The binder covers a mostly helical surface of 4-oxalocrotonate tautomerase from Cyanophyceae, where acidic and polar side chains lie beside hydrophobic ones. The binder is a nanobody, and all the structures and binding effects described here are computed, not measured.

Target: MPLITLKANKIFSENIRDSLAEGLSLITEKTLRKNKQVIVIHFETADQLGQWYVGGAVKNHDEAIFELSILITQGTNTDAEKAEWIAQTWQLLTANLGNTPHPNYISIQEIDGKSWGYNGLSQAQRSIQSNK

Starting nanobody: QVQLQESGGGLVQAGGSLRLSCTTSGFTSSIFRISWFRQAPGEEREFVGRIGAYSGRTRYADSVKGRFTISRDNAKNTFYLQMNSLKTEDTAVYYCAATILGTFRNYWGQGTQVTVSS

The predicted pose of the binder on its target:
Amino acid sequence: MPLITLKANKIFSENIRDSLAEGLSLITEKTLRKNKQVIVIHFETADQLGQWYVGGAVKNHDEAIFELSILITQGTNTDAEKAEWIAQTWQLLTANLGNTPHPNYISIQEIDGKSWGYNGLSQAQRSIQSNK
Amino acid sequence: QVQLQESGGGLVQAGGSLRLSCTTSGFTSSIFRISWFRQAPGEEREFVGRIGAYSGRTRYADSVKGRFTISRDNAKNTFYLQMNSLKTEDTAVYYCAATILGTFRNYWGQGTQVTVSS
């Protein structure tokens, strides 16, 4: 039940966005063993100079800076799986976004299954229903 | 050893058709995507199209949309570029490139010459 958000200092072309979405979906299915049909990706990107700072200095638009995050259900992935997701998504992003000389954060946020879900049911509720 | 081998190039009359093949071998990691590029003398390489190895989703350059089709042979490690309604402007060396899942690096073939005569 993963929700993925990519924030960046650029607006992506459709070509790049499609490539990233395909890659993020495949990596998430394979490394985190998530159901492809419920992997949701949201691109929060803007061509707004002056919104990203590193070390107190503004980033120029020639150097991509991003934050990638994923929400997953707590207790459903191992440390090794999470480390592999971070590594593979880093490779995907740098291959598509070019020069990334500054820190770019990739985070995995784990949520208790009682505290999130989709389409009106928590993950805990979905687990109970599948057991019936 | 990682290898990509293009084949099927040659001389063809304008309006004709040609099918290029890209055979992959030696990959220990899964292929994420196959792309086709072309390069005419004195020009930079130009994107032609691509196919996602898992999704089957294709994307084409505007200059070839409706004329070129990329496909995969499920029983083989082979990808095809079907080129129809060829124009003299399509004359180039055609390259396939494999993007590897995990590293997302590209591996390039040696290229195959396509010449379209008027």

Numbering runs sequentially along each chain, not by an antibody scheme. Edits are always in the binder, and the residues they contact are the target's. Each mutant is built on the baseline, the best design so far.

F32H changes CDR1's Phe32, which rests against the target's Glu22, Gly23 and Leu26. Does it raise predicted binding?

Result: It doesn't; it lowers it. The mutant cannot be placed reliably on the target. A smaller, more polar ring probably suits the patch around Gly23 and Leu26 less well.

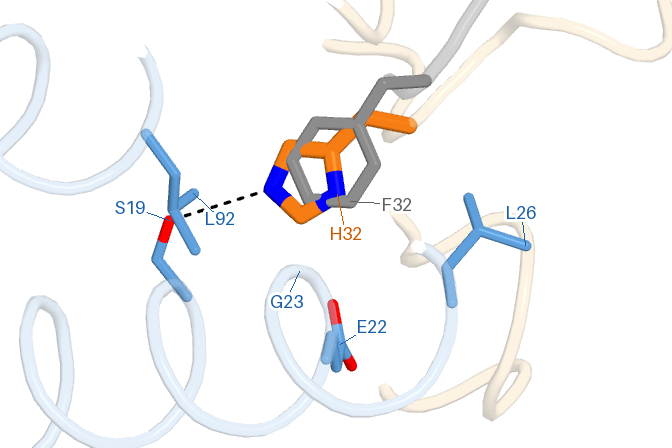
F32H is shown near Glu22, Gly23 and Leu26, with the old side chain gray, the new one orange and target residues blue. In every panel, a dashed line is a polar contact in that particular model; the description keeps to bonds found in a majority of the models.

R57T/G102K alters Arg57 in CDR2, which grazes Asp18, and Gly102 in CDR3, which grazes Gln88 and Gln91. True or false: the pair weakens predicted binding?

Result: True, it is predicted to weaken. No dependable bound structure emerges, so contacts cannot explain the loss or assign it to either edit.

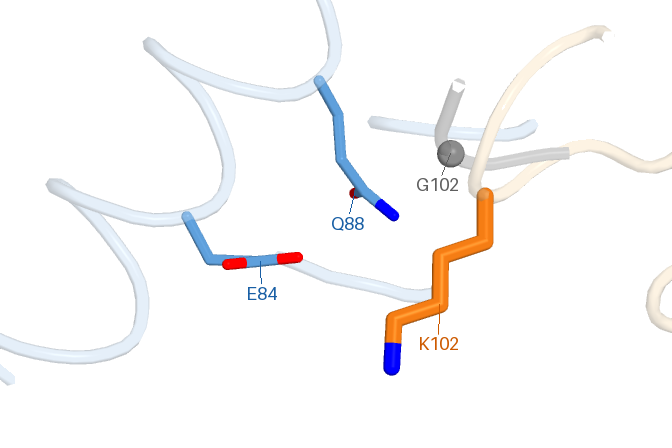
G102K is shown with the target's Glu84 and Gln88.

R57E/R59L replaces Arg57, at the edge of Asp18, and CDR2's Arg59, which lies against Glu14 and Asn15 and forms salt bridges with Glu14 and Asp18. Would this mutant bind more weakly than the baseline, or more strongly?

Result: More weakly, the prediction says, and its placement is uncertain. Removing two positive charges and adding a negative one may be unfavorable beside this acidic stretch.

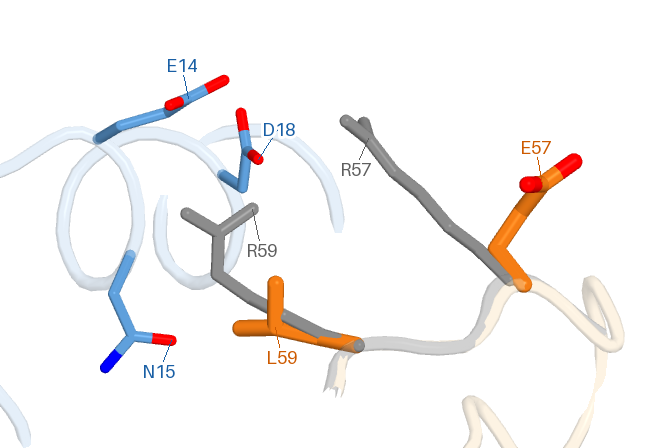
R57E/R59L is laid onto the baseline's pose beside the target's Glu14, Asn15 and Asp18.

S55K lengthens CDR2's Ser55, which hydrogen-bonds to Glu22. Is predicted binding better than the baseline's, worse, or the same?

Result: Worse, with no trustworthy binding arrangement. Lysine complements glutamate in charge, but may be too long to fit where serine does.

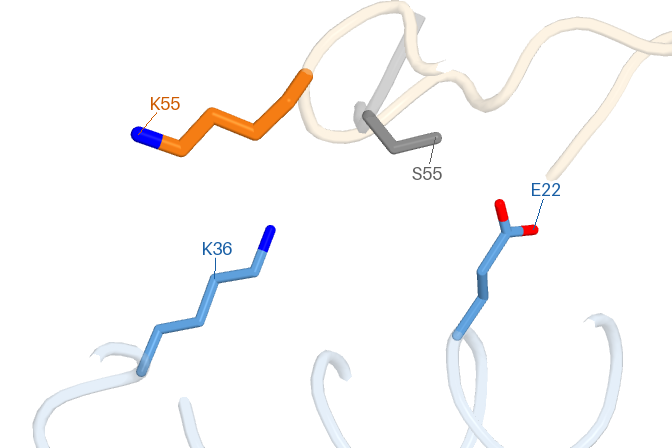
S55K is shown with the target's Glu22 and Lys36.

R33Q removes the charge of CDR1's Arg33, which hydrogen-bonds to Ser19. Does it raise predicted binding?

Result: It does, and this mutant becomes the baseline. Gln33 keeps the bond to Ser19. The binder's framework Phe47 now meets Asn15 and its Arg50 forms a salt bridge with Asp18, while its Leu101 leaves Lys30. The shorter side chain may let neighboring residues settle more favorably.

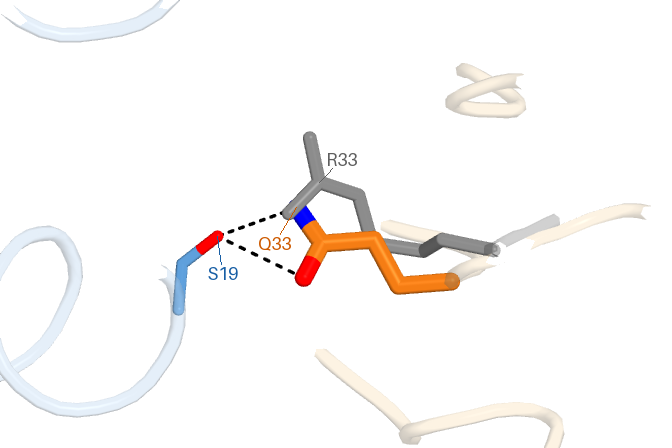
R33Q is shown with the target's Ser19.

S55D puts an acid in place of Ser55, the hydrogen-bond partner of Glu22. True or false: it makes the nanobody a weaker binder?

Result: True, as modelled. Asp55 sits close to the similarly charged Glu22, so repulsion is the likely cause. The binder's Arg50 also loses its bridge to Asp18, and its Leu101 loses contact with Leu26.

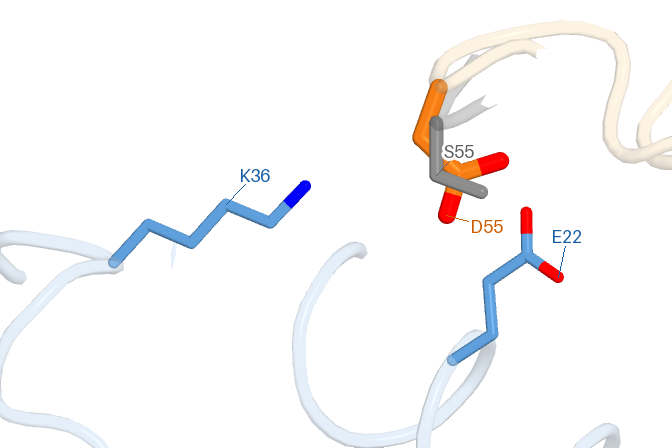
S55D is shown with the target's Glu22 and Lys36.

G52S/F104W enlarges CDR2's Gly52, which just brushes Glu22, and CDR3's Phe104, which sits against Ile27, Gln91 and Leu92. Would binding be weaker than the baseline's, or stronger?

Result: Stronger, by prediction, and both edits carry forward. Ser52 hydrogen-bonds to Glu22. Trp104 keeps the old contacts, reaches Gly23 and hydrogen-bonds to Gln88. The binder also gains hydrogen bonds from Tyr54 to Glu29 and from its Gly102 backbone to Gln88, though Arg50's bridge to Asp18 goes. The added hydroxyl and the broader ring may both help, but their shares cannot be separated.

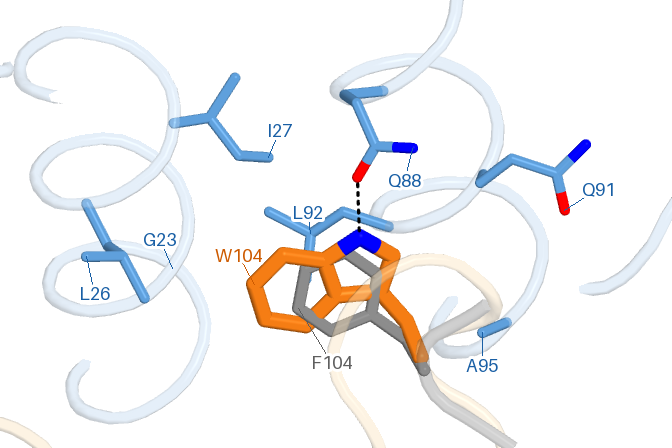
F104W is shown among the target's Gly23, Ile27, Gln88, Gln91 and Leu92.

Y54R/W104Y changes CDR2's Tyr54, which touches Leu26 and bonds to Glu29, and Trp104, which spans Gly23, Ile27, Gln88, Gln91 and Leu92. Is predicted binding better, worse, or the same?

Result: Worse. Arg54 still touches Leu26 but brings positive charge near the target's Lys30, and Tyr104 loses Gly23 and Gln88. The binder's Ser55 and Gly102 lose their hydrogen bonds, and its Arg59 leaves Asn15. Repulsion and reduced coverage could both contribute.

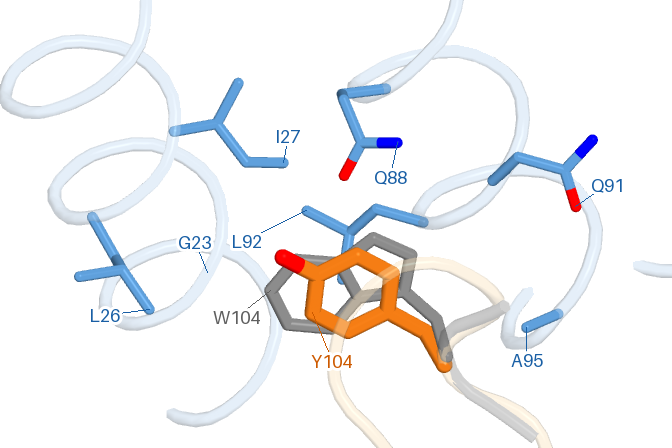
W104Y is shown among the target's Gly23, Ile27, Gln88, Gln91 and Leu92.

F32S/W104S puts serine in place of Phe32, over Glu22, Gly23 and Leu26, and of Trp104, whose partners include Ile27 and Leu92. Does it raise predicted binding?

Result: It doesn't; it lowers it sharply, and no reliable complex is found. Losing both rings probably strips away much of the hydrophobic contact.

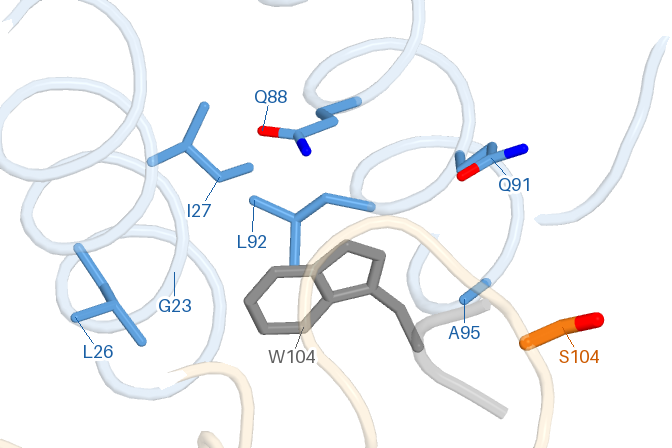
W104S is shown among the target's Gly23, Leu26, Ile27 and Leu92.

R57K/R59Y changes Arg57, now lightly touching Glu22, and Arg59, still bridging to Glu14 and Asp18. True or false: predicted binding weakens?

Result: True. Lys57 remains marginal, while Tyr59 lies against Glu14 and Asn15 without either salt bridge. Giving up Asp18 with no polar bond in return may account for the drop.

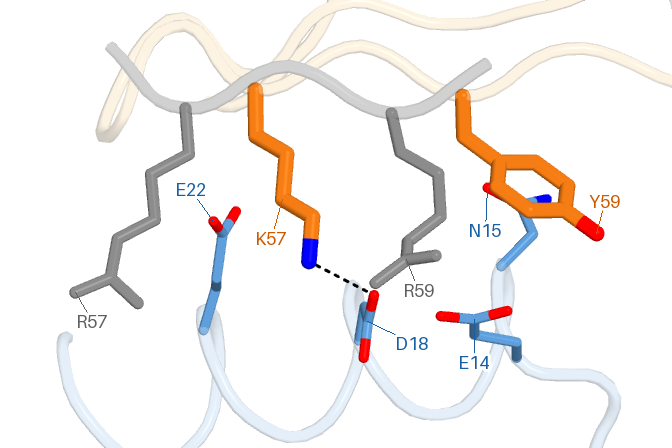
R57K/R59Y is shown with the target's Glu14, Asn15, Asp18 and Glu22.

F32Y/T103Q adds a hydroxyl to Phe32, against Glu22, Gly23 and Leu26, and replaces CDR3's Thr103, which skims Gln91 and Ala95. Would binding be weaker than the baseline's, or stronger?

Result: It is expected to be far weaker, and the mutant has no convincing placement. There may be no room for a hydroxyl at position 32, although T103Q could share the blame.

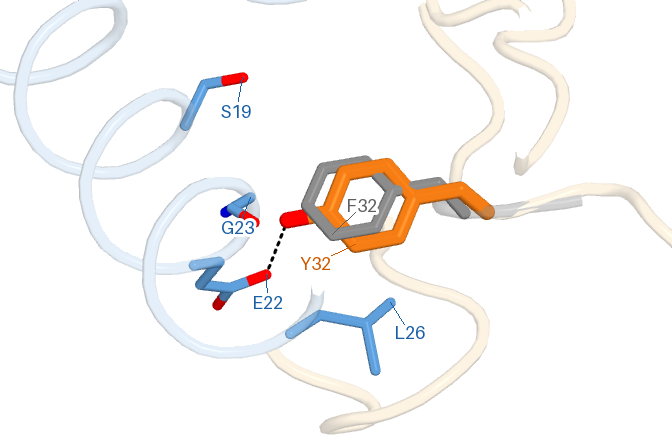
F32Y is shown with the target's Ser19, Glu22, Gly23 and Leu26.

T103I changes only Thr103, on the fringe of Gln91 and Ala95. Is modelled binding better, worse, or the same?

Result: Worse. Ile103 makes only glancing contact with Gln91, and so small a change in contacts does not explain the loss.

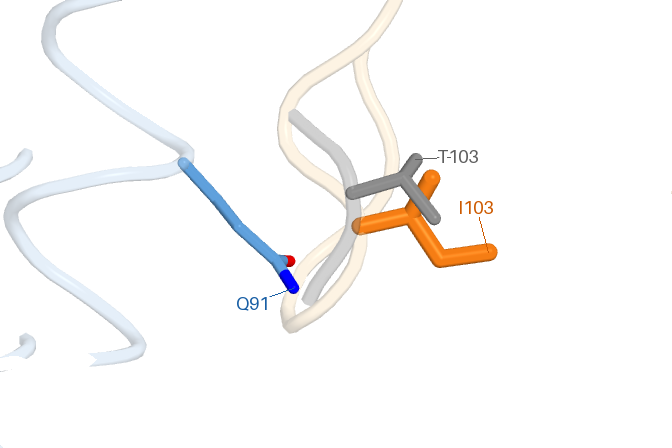
T103I is shown with the target's Gln91.

S55T/W104F adds a methyl group to Ser55, bonded to Glu22, and restores phenylalanine in place of Trp104, which reaches Gly23 and Gln88 as well as Ile27, Gln91 and Leu92. Does it raise predicted binding?

Result: It doesn't; it lowers it. Thr55 keeps the bond to Glu22, whereas Phe104 gives up Gly23 and Gln88. That points to the smaller ring, without proving it.

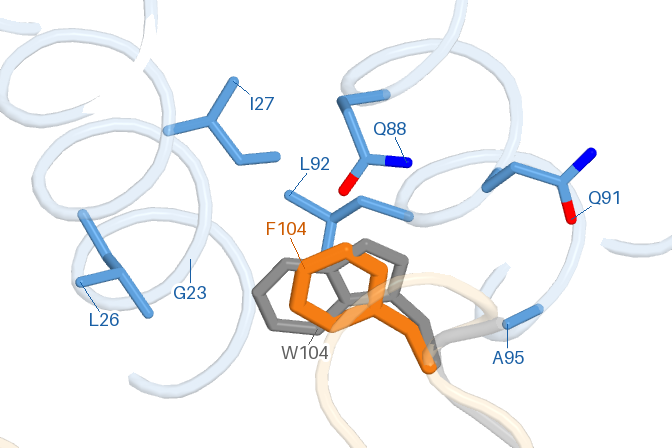
W104F is shown among the target's Gly23, Ile27, Gln88, Gln91 and Leu92.

S52I/R59W replaces Ser52, bonded to Glu22, and Arg59, which engages Glu14, Asn15 and Asp18. True or false: it makes the nanobody a weaker binder?

Result: True, it is predicted to be much weaker. Ile52 cannot bond to Glu22, while Trp59 contacts Asn15 and hydrogen-bonds to Asp18. The binder's Arg50 gains packing against Asn15, but its Phe32 leaves Leu26, and its Tyr54 and Gly102 lose their hydrogen bonds. The added bulk may shift the wider interface.

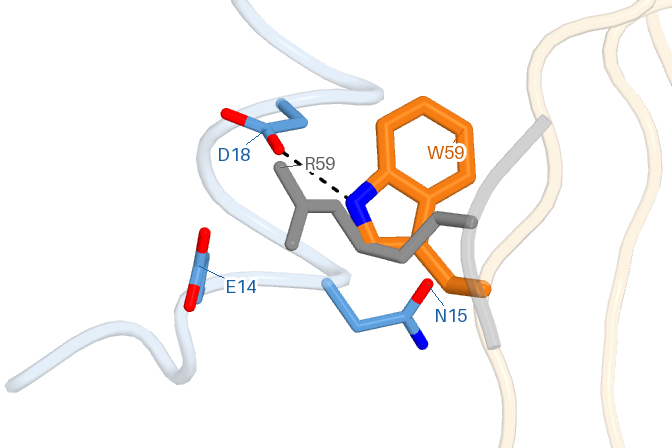
R59W is shown with the target's Glu14, Asn15 and Asp18.

R59N/G102K shortens Arg59, with its bridges to Glu14 and Asp18, and adds a side chain to Gly102, whose backbone bonds to Gln88. Would binding be weaker than the baseline's, or stronger?

Result: Stronger, as computed, and both edits are kept. Asn59 nestles against Asn15 and Asp18, hydrogen-bonding to the latter. Lys102 retains the backbone bond and also lies against Gln88. The binder's Tyr54 gains contact with Glu22 and its Arg57 with Asp18, while the bonds from Arg50 to Asn15 and from Tyr54 to Glu29 disappear. Closer packing may outweigh the lost salt bridges, though neither edit is tested alone.

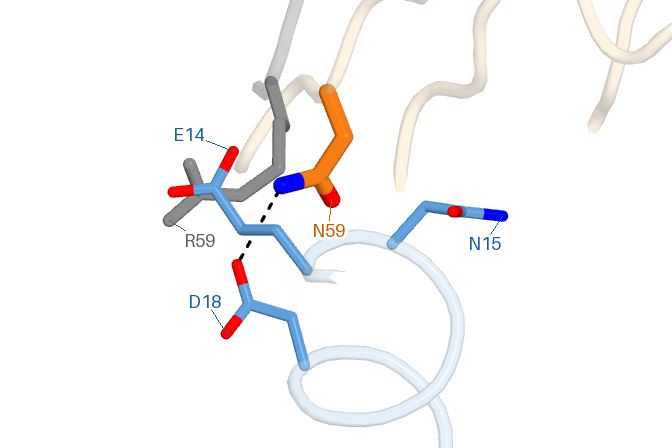
R59N is shown with the target's Glu14, Asn15 and Asp18.

Which design is best overall? It is R33Q/G52S/R59N/G102K/F104W, predicted to bind far better than the start, with a confidently modelled interface.

Final nanobody: QVQLQESGGGLVQAGGSLRLSCTTSGFTSSIFQISWFRQAPGEEREFVGRISAYSGRTNYADSVKGRFTISRDNAKNTFYLQMNSLKTEDTAVYYCAATILKTWRNYWGQGTQVTVSS

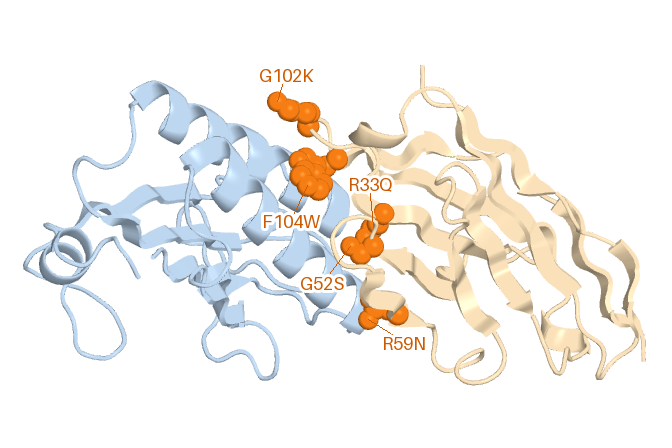
The final complex is shown with the target pale blue, the binder pale orange and the side chains that differ from the start as orange spheres.

What does this target want from a binder? The predictions favor aromatic cover for its Gly23, Leu26, Ile27 and Leu92. The binder supplies this with Phe32, Tyr54 and Trp104, whose ring also hydrogen-bonds to Gln88.

They also favor neutral hydrogen-bonding side chains facing the polar stretch: Gln33 for Ser19, Ser52 and Ser55 for Glu22, and Asn59 for Asp18. Positive charge seems to depend on placement. In the final model, the binder's Arg50 forms a salt bridge with Glu22 and its Arg57 with both Asp18 and Glu22, while arginine is dispensable at 33 and 59. Lys102 appears in both a losing and a winning mutant, so its own value is unsettled.

The predictions argue against histidine at binder position 32, lysine or aspartate at 55, and isoleucine at 103. Less directly, since the evidence comes from paired edits, they discourage other replacements of Phe32, anything smaller than tryptophan at 104, a bulky residue at 52, arginine at 54, replacing Arg57, and leucine or aromatic rings at 59.